# Mutating an Antibody Against a CsoR Family Regulator, Round by Round

The surface this antibody covers is made of helices, and it is strongly polar. Arginines and a lysine give it positive charge, a glutamate and glutamines add acidic and neutral polar spots, and histidines sit beside glycines and small greasy patches. A binder here has to answer charge with charge while finding the few places where a nonpolar side chain can settle.

The target is a CsoR family transcriptional regulator from Selenomonadaceae, and the family is best known for bacterial repressors that sense copper. The binder is an antibody Fv, one heavy and one light variable domain. Residues are numbered sequentially along each chain, not by an antibody scheme.

Target sequence: MPREIQGTAHEHVMPDGTVVSHSHGHTHSHAQTEQVLRRIANVIGHMHGISNMVKEGRDCSDVLIQLSAVNASLRKLKVMILKDHVEHCVVDAIREGDTRTINKLNDALDKMME

Starting antibody: VH: EVKLVESGGGLVKPGGSLKLSCAASGFTFDDGPMSWVRQTADKRLEWVASILASGLPYYSGSVKGRFTISRDIARNILYLQMSSLRSEDTAMYYCARLDLDGGPSYYWGQGTLVTVSA VL: DVVVTQTPLSLPVSLGDQASISCRSSQSVDPDDYVNTLEWYLQKPGQSPKLLIYKVSNRASGVPDRFSGSGSGTDFTLKISRVEAEDLGVYYCFQLYYHRFTFGGGTKLEIK

Predicted structure:
Amino acid sequence: MPREIQGTAHEHVMPDGTVVSHSHGHTHSHAQTEQVLRRIANVIGHMHGISNMVKEGRDCSDVLIQLSAVNASLRKLKVMILKDHVEHCVVDAIREGDTRTINKLNDALDKMME
Amino acid sequence: EVKLVESGGGLVKPGGSLKLSCAASGFTFDDGPMSWVRQTADKRLEWVASILASGLPYYSGSVKGRFTISRDIARNILYLQMSSLRSEDTAMYYCARLDLDGGPSYYWGQGTLVTVSA
Amino acid sequence: DVVVTQTPLSLPVSLGDQASISCRSSQSVDPDDYVNTLEWYLQKPGQSPKLLIYKVSNRASGVPDRFSGSGSGTDFTLKISRVEAEDLGVYYCFQLYYHRFTFGGGTKLEIK
């Protein structure tokens, strides 16, 4: 069956009482979702390799070097996801003046920096 | 655009050694895995070896202990050092790059021919 | 060890016919799994293999909709609804299982 990937839609009540509906935020094209999942699979495969290194009794420093490489891969993936979020969500929120979306982005950035 | 160019193939006697090279361009070289895949005269495809962005290598059972995958990141070159060569190692050797960013699953070079014959 | 068996090894067809190629694996594939996945490739003479289908049933960019992949578990099928001259060549099924790459033996699609 075909899969659909659609953006999140929601409504805003303007100060004059009018209701406006739009879609923004977490819309991912099929190609972008596949990119993220392929990079996740690459990390999983790397971790599987590290598990084998541990089972084989490889030196702890070699294992730590590989774990550090996994951390770097995860940082690149987080940046990729955040950039996509910024491009779609913040642009729409700035055009509409909706600070809720900007606050959610700031919260996500704060959590990534923890 | 991604370009992969293999070289270093040739005729070698059983028990001999050969080092293949793959010159790469058009992508961040150490951002993802790269692989060697070979094709025998009967058109069978066989995975040979892979190396992750971190440098962690993996080998097929048929070549483990005889072949070494490595790379020169500064020059964007992937290597395959082949030792203790056998007649069944005769094949066209392809360099392949996993596309992490949504293209084909792998980009492939044109190959370099290795012939192991007495 | 993962074993991938492809049938038939040779598939003579007339242009316009439907063609069907089977792939069976000793290692089950989950269609939603990206670390254990099944793909189909076409190799035309003098060329490197080109991706047709990834993740069991998804057509790669530029692949005509006459190509379709299906299957689950250990049994998979590539179908060509109407064979054209440009479809001739050798077809391979391929399974990625974490780090292990396993190819089927190939199916030569040729004019009878």
């Amino acid at each position: 069956m075909p899969r659909e990937i659609q953006g999140t839609a929601h409504e805003h009540v303007m100060p004059d009482g009018t209701v406006v509906s739009h879609s923004h935020g977490h819309t991912h094209s099929h190609a972008q979702t596949e990119q993220v999942l392929r990079r996740i699979a690459n990390v999983i495969g790397h971790m599987h390799g590290i598990s084998n290194m541990v089972k084989e009794g490889r030196d702890c420093s070699d294992v730590l070097i590989q774990l550090s490489a996994v951390n770097a891969s995860l940082r690149k993936l987080k940046v990729m996801i955040l950039k996509d979020h910024v491009e779609h969500c913040v642009v729409d929120a700035i055009r509409e003046g909706d600070t809720r979306t900007i606050n959610k982005l700031n919260d996500a950035l704060d959590k990534m920096m923890e | 655009e991604v370009k992969l160019v293999e070289s270093g193939g040739g005729l070698v006697k059983p028990g001999g050694s050969l080092k293949l090279s793959c010159a790469a361009s058009g992508f961040t070289f150490d951002d993802g895995p790269m692989s060697w895949v070979r094709q025998t005269a009967d058109k069978r495809l066989e995975w040979v070896a892979s190396i992750l962005a971190s440098g962690l290598p993996y080998y097929s059972g048929s070549v483990k202990g005889r072949f070494t995958i490595s790379r020169d990141i500064a020059r964007n070159i992937l290597y395959l050092q082949m030792s203790s060569l056998r007649s069944e190692d005769t094949a066209m050797y392809y360099c392949a790059r996993l596309d992490l960013d949504g293209g084909p699953s792998y980009y492939w070079g044109q190959g370099t021919l290795v012939t192991v014959s007495a | 060890d993962v074993v991938v068996t492809q049938t038939p090894l040779s598939l003579p067809v007339s242009l316009g016919d439907q063609a069907s190629i089977s792939c069976r694996s000793s290692q089950s594939v989950d269609p939603d799994d990206y670390v254990n996945t099944l793909e189909w490739y076409l190799q035309k003479p003098g060329q490197s293999p080109k991706l047709l289908i990834y993740k069991v049933s998804n057509r790669a960019s530029g692949v005509p909709d006459r190509f379709s992949g299906s299957g689950s578990g250990t049994d998979f099928t590539l179908k060509i609804s109407r064979v054209e001259a440009e479809d001739l060549g050798v077809y391979y099924c391929f399974q990625l299982y974490y780090h292990r790459f396993t190819f089927g033996g190939g199916t030569k699609l040729e004019i009878k």

In the starting model, heavy Asp31 and Asp101 form salt bridges with the target's Arg39, and Asp31 also reaches target Lys76. Heavy Leu52, Ser54, Leu56 and Tyr58 cover a stretch from target Gly45 to Gln66. The light chain places Tyr34 and Lys55 near target Glu34, Val35 against Ala41 and Ile44, and Tyr98 and His99 around His48 and Gly45.

Every structure and every change in binding described here is the output of a computer model judging predicted interfaces; nothing was measured. Each round starts from the current lead, which changes only when a variant is predicted to do better.

## Round 1: heavy L52S/S54Q

These two mutations fall in CDR-H2, and the pair is strongly disfavored by the calculation, so the lead stays as it was. Before the change, Leu52 rests against target His46, while the Ser54 side chain hydrogen-bonds to His46 and Gln66. Afterwards the model cannot settle on a reliable placement for either residue. Serine is smaller and more polar than leucine, which may cost nonpolar contact, but the pair cannot show which mutation matters more.

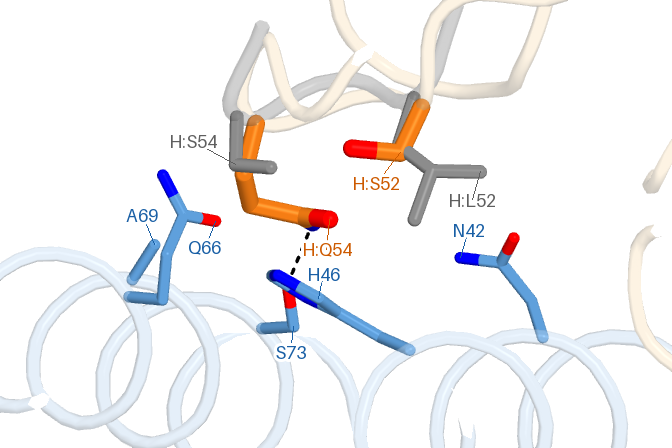
Heavy L52S/S54Q near target Asn42, His46, Gln66, Ala69 and Ser73, with old side chains gray, new ones orange and target residues blue. Throughout, dashed lines are the polar contacts of just the one model drawn; some don't hold up in repeat predictions, and the text doesn't count them.

## Round 2: light Y34G

Glycine replaces tyrosine in CDR-L1, and computed binding hardly moves; the lead is kept. Tyr34 hydrogen-bonds to target Glu34 and lies against Glu34 and Leu37. Gly34 has no side chain to do either, and keeps only a glancing contact with target Ala41. The likely reading is that Tyr34's contacts, though plausible on paper, contribute little to predicted binding.

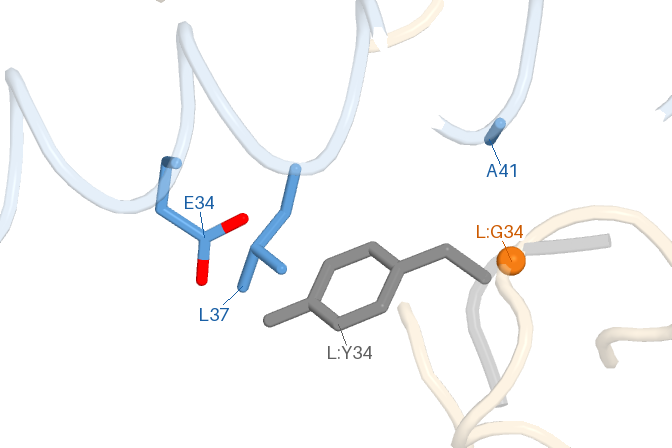
Light Y34G beside target Glu34, Leu37 and Ala41.

## Round 3: heavy D31I/D99F

Here an aspartate in CDR-H1 and another in CDR-H3 both become nonpolar. Computed binding goes down sharply, and the lead does not change. Asp31 had salt bridges with target Arg39 and Lys76, whereas Asp99 only grazed Arg38. The model gives no dependable position for either replacement. Removing two negative charges beside a basic patch probably hurts, though the separate costs are unknown.

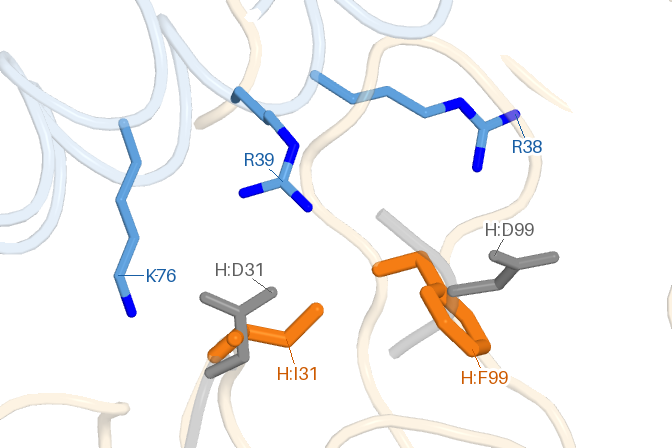
Heavy D31I/D99F laid onto the earlier design's pose, with target Arg38, Arg39 and Lys76.

## Round 4: light T37I

This CDR-L1 mutation swaps a small polar side chain for a larger greasy one. It is favored by the calculation, by a plain margin, and becomes the current lead. Neither Thr37 nor Ile37 holds a lasting contact with the target. Elsewhere, heavy Leu100 and light His99 now press against target Asn42, while His99 gives up its hydrogen bond to the backbone of Gly45. The effect may be indirect, but the contacts do not establish how Ile37 brings it about.

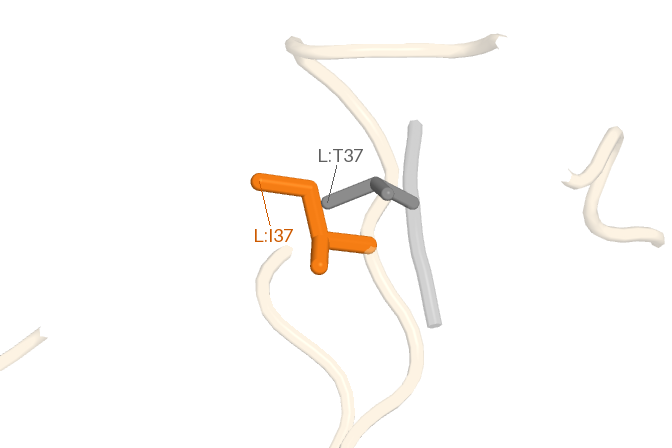
Light T37I, with no target residue close enough to be drawn.

## Round 5: heavy F29D with light Y98F

One mutation adds an acid in CDR-H1; the other removes a hydroxyl in CDR-L3. Together they send computed binding up by a large margin, and the pair joins T37I in the current lead. Phe29 had no steady target contact, and Asp29 just grazes Arg39. Light Phe98 keeps Tyr98's place against target His48.

Around them, heavy Asp30 gains a salt bridge with target Lys76, the Ser54 backbone hydrogen-bonds to Gln66, and the Tyr58 side chain hydrogen-bonds to the backbone of Gly45. Extra negative charge near Arg39 and Lys76 is a reasonable explanation, but this round alone cannot divide the credit.

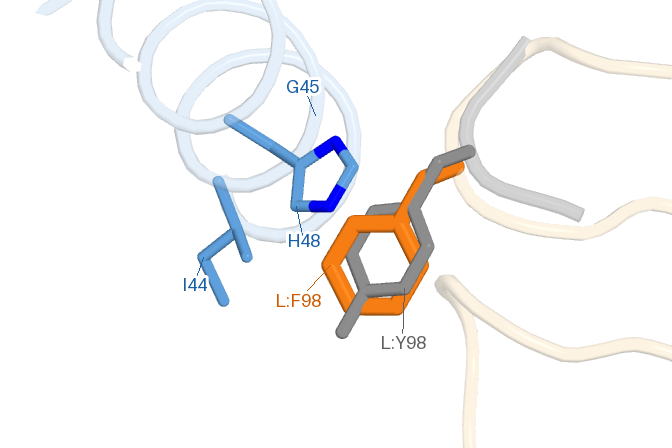
Light Y98F near target Ile44, Gly45 and His48.

## Round 6: heavy D101Y

Tyrosine takes the place of aspartate in CDR-H3. Computed binding goes down, and the lead stands. Asp101 had hydrogen-bonded to target Gln35, rested against it, and formed a salt bridge with Arg39. Tyr101 keeps a hydrogen bond to Gln35 through its backbone, hydrogen-bonds to Arg39, and touches Arg39 and Met80. Heavy Asp29 picks up a salt bridge with Arg39, yet light Lys55 loses its own with target Glu34. Probably the neutral tyrosine cannot make up for the lost charge at position 101.

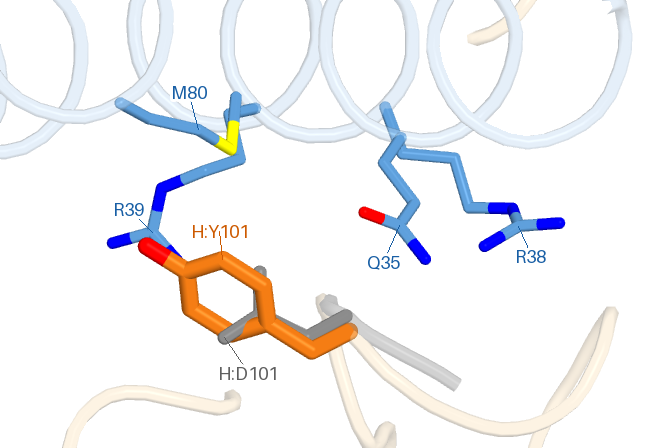
Heavy D101Y among target Gln35, Arg38, Arg39 and Met80.

## Round 7: heavy L52S/D101G

This pair trims one side chain in CDR-H2 and deletes another in CDR-H3. It is heavily disfavored by the calculation, leaving the lead in place. Ser52 makes only slight contact with target His46 and Gln66, where Leu52 had sat firmly against His46. Gly101 merely brushes Gln35, and the salt bridge with Arg39 is gone. Hydrogen bonds from heavy Ser54, Tyr58 and Leu100 disappear too. Loss of both nonpolar contact and charge fits the result, without saying which weighs more.

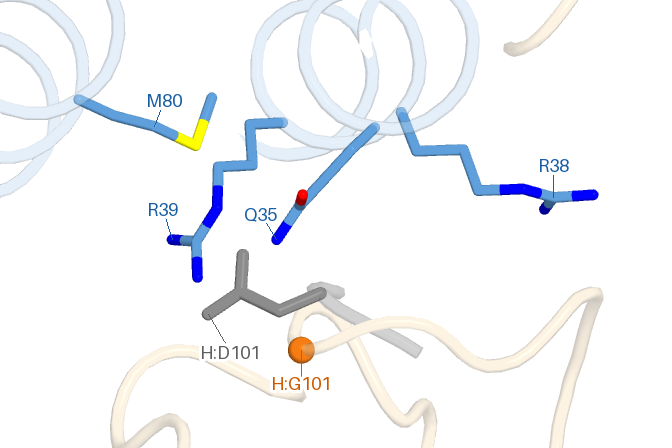
Heavy D101G near target Gln35, Arg38, Arg39 and Met80.

## Round 8: light F98Y

This mutation restores the original tyrosine in CDR-L3 while leaving the rest of the lead alone. Computed binding stays about level, so Phe98 is retained. Both aromatic rings rest against target His48, and the hydroxyl seems to matter little. The comparison also informs Round 5: since reverting this half costs almost nothing, most of that gain probably came from heavy F29D.

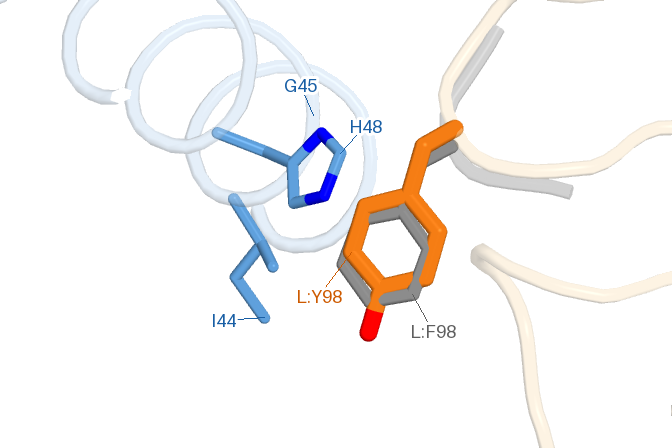
Light F98Y beside target Ile44, Gly45 and His48.

## Round 9: heavy L100E

A greasy CDR-H3 side chain becomes acidic, and the change is disfavored by the calculation; the lead is unchanged. Leu100 touches target Arg39 and Asn42, and its backbone hydrogen-bonds to Arg38. Glu100 still touches Arg39 and Asn42, and adds a salt bridge with the first and a hydrogen bond to the second. Meanwhile the Leu100 backbone bond is lost, as is the salt bridge between light Lys55 and target Glu34. Arg39 already has an acidic partner in heavy Asp101, so another may add little here.

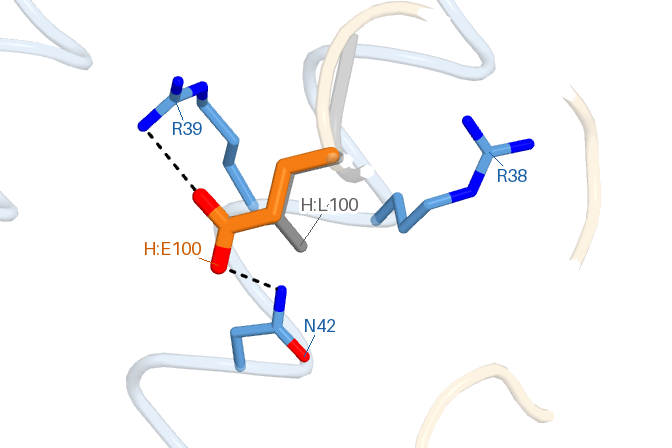
Heavy L100E facing target Arg38, Arg39 and Asn42.

## Round 10: light Y34L

Leucine now stands in for tyrosine in CDR-L1. Computed binding is essentially flat, and the lead carries on. Leu34 gives up the hydrogen bond to target Glu34 and lies against Leu37 and Ala41 instead. Light Lys55 also loses its salt bridge with Glu34, while hydrogen bonds in CDR-H3 rearrange. Like glycine before it, leucine suggests that this position tolerates very different side chains.

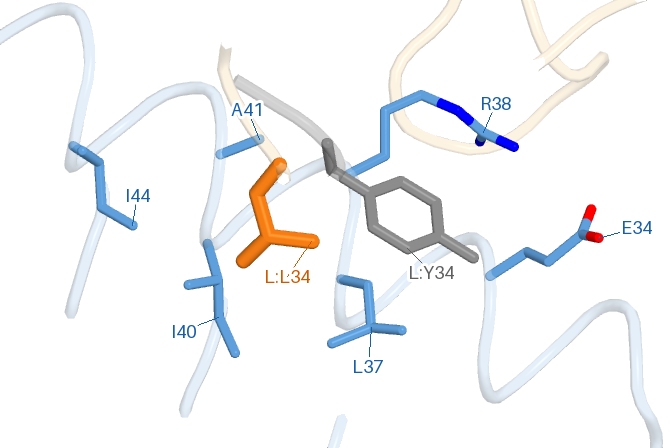
Light Y34L near target Glu34, Leu37, Arg38, Ile40, Ala41 and Ile44.

## Round 11: heavy L100W with light F98N

The heavy mutation enlarges a CDR-H3 side chain; the light one puts a polar amide into CDR-L3. Computed binding drops, and the lead remains. Trp100 spreads over target Arg38, Arg39 and Asn42, but heavy Asp101 loses its salt bridge with Arg39. Light Asn98 still touches His48, and Gly45 as well. A bulky tryptophan might disturb its neighbor Asp101, though asparagine's share of the loss cannot be separated out.

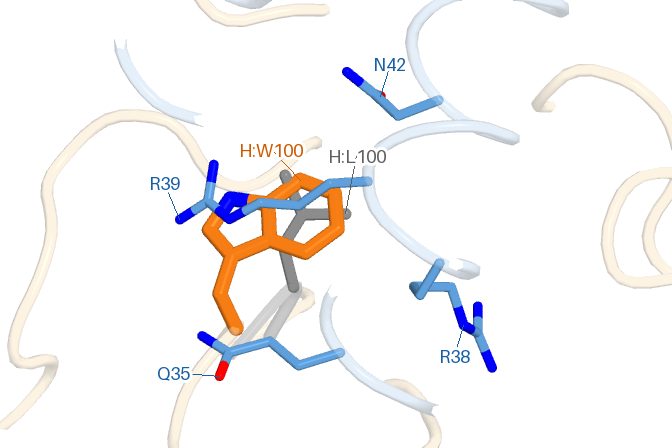
Heavy L100W against target Gln35, Arg38, Arg39 and Asn42.

## Round 12: heavy D99N with light V35H

Asparagine replaces an aspartate in CDR-H3, and histidine replaces a valine in CDR-L1. The combination is disfavored by the calculation and is not carried forward. Asn99 gains a backbone hydrogen bond to target Arg38. His35 keeps its contact with Ile44 but loses the one with Ala41, where a more polar side chain may be less at home. Heavy Asp29 gains a salt bridge with Arg39 as Asp101 loses one. Neither mutation can be blamed alone.

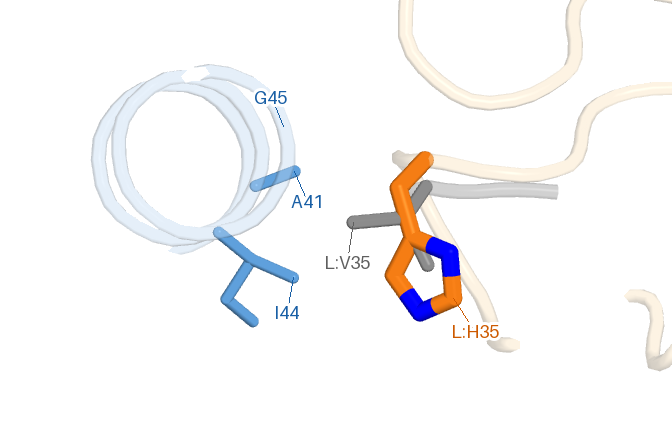
Light V35H near target Ala41, Ile44 and Gly45.

## Round 13: light D33L

An acidic CDR-L1 residue becomes greasy, and computed binding is practically unchanged; the lead holds. Neither Asp33 nor Leu33 has a steady target contact, which fits the flat result. The one recorded loss is a hydrogen bond from the light His99 side chain to the backbone of target Asn42, evidently of little consequence to the prediction.

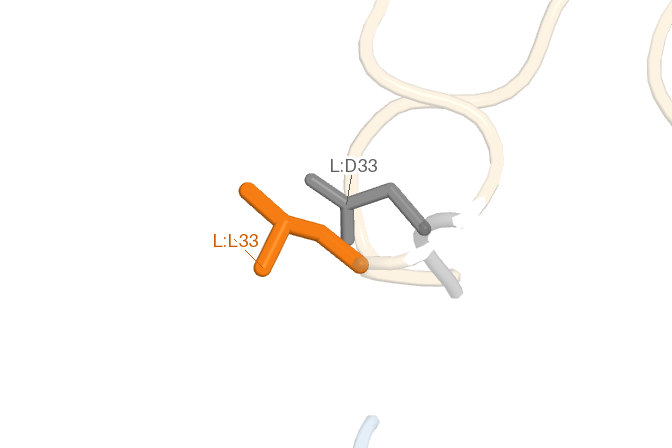
Light D33L, with no target residue close enough to be drawn.

## Round 14: heavy L52A

This time the CDR-H2 leucine is shortened on its own. Computed binding goes down, and the lead keeps Leu52. Ala52 no longer has a steady contact with target His46. Heavy Asp31 gains hydrogen bonds to Asn42 and Ser73, but those from Ser54, Tyr58 and the Leu100 backbone vanish. Alanine is nonpolar too, so the likely shortfall is size.

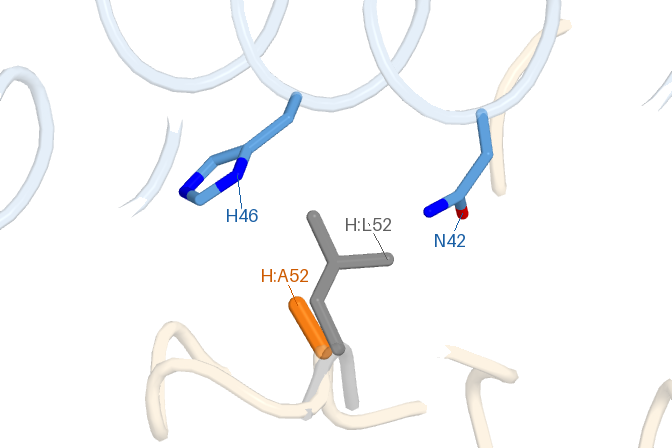
Heavy L52A beside target Asn42 and His46.

## Round 15: heavy L98I with light F98L

Both mutations exchange one nonpolar side chain for another, in CDR-H3 and CDR-L3. Computed binding is nearly the same, and the lead is not replaced. Heavy Ile98 touches target Arg38 more lightly than Leu98 did, while light Leu98 still covers His48. Similar greasy character may be enough at both sites, unless a small gain at one hides a small loss at the other.

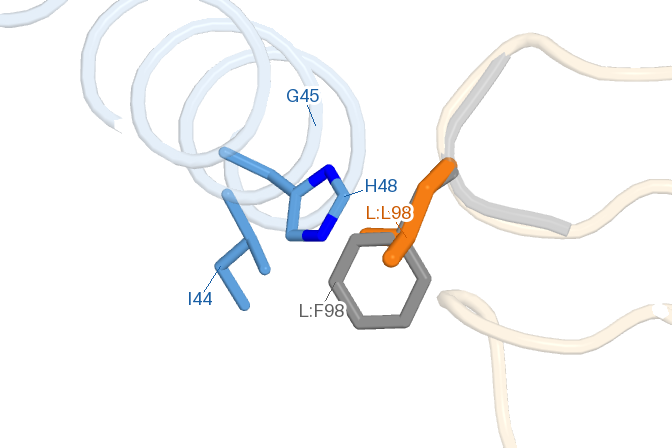
Light F98L near target Ile44, Gly45 and His48.

## The final design

The best design overall is the lead from Round 5. It carries heavy F29D, light T37I and light Y98F, and its predicted binding is far better than that of the starting antibody.

Final antibody: VH: EVKLVESGGGLVKPGGSLKLSCAASGFTDDDGPMSWVRQTADKRLEWVASILASGLPYYSGSVKGRFTISRDIARNILYLQMSSLRSEDTAMYYCARLDLDGGPSYYWGQGTLVTVSA VL: DVVVTQTPLSLPVSLGDQASISCRSSQSVDPDDYVNILEWYLQKPGQSPKLLIYKVSNRASGVPDRFSGSGSGTDFTLKISRVEAEDLGVYYCFQLYFHRFTFGGGTKLEIK

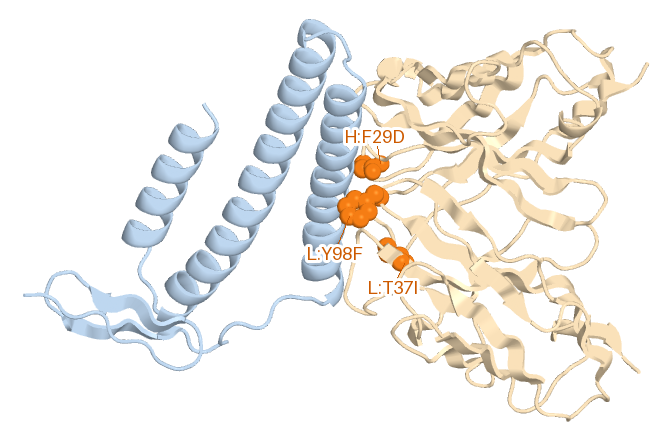
The whole final complex, with the target pale blue, the binder pale orange and the side chains that differ from the start shown as orange spheres.

## What this target wants from a binder

The predictions favor acidic residues facing the target's Arg39 and Lys76. Heavy Asp101 is the best supported: tyrosine alone lowers computed binding, and glycine does badly alongside L52S. Asp29 probably drives the largest gain. Asp31 has suitable contacts, but was tested only together with Asp99. More acid is not always better, as L100E shows.

Heavy position 52 calls for a nonpolar side chain with leucine's reach toward target His46. Alanine alone falls short, and both pairs containing serine fare much worse. Leucine is also the best choice tried at heavy 100, although tryptophan was tested only with a second mutation.

At light 98, phenylalanine and tyrosine are interchangeable against His48, and leucine looks acceptable; asparagine remains unresolved. Light 34 and 33 appear forgiving, making them poor places to seek large gains. Light Ile37 helps without touching the target, a reminder that contacts do not explain everything. Above all, the predictions advise against removing heavy Asp101's charge or shrinking heavy Leu52.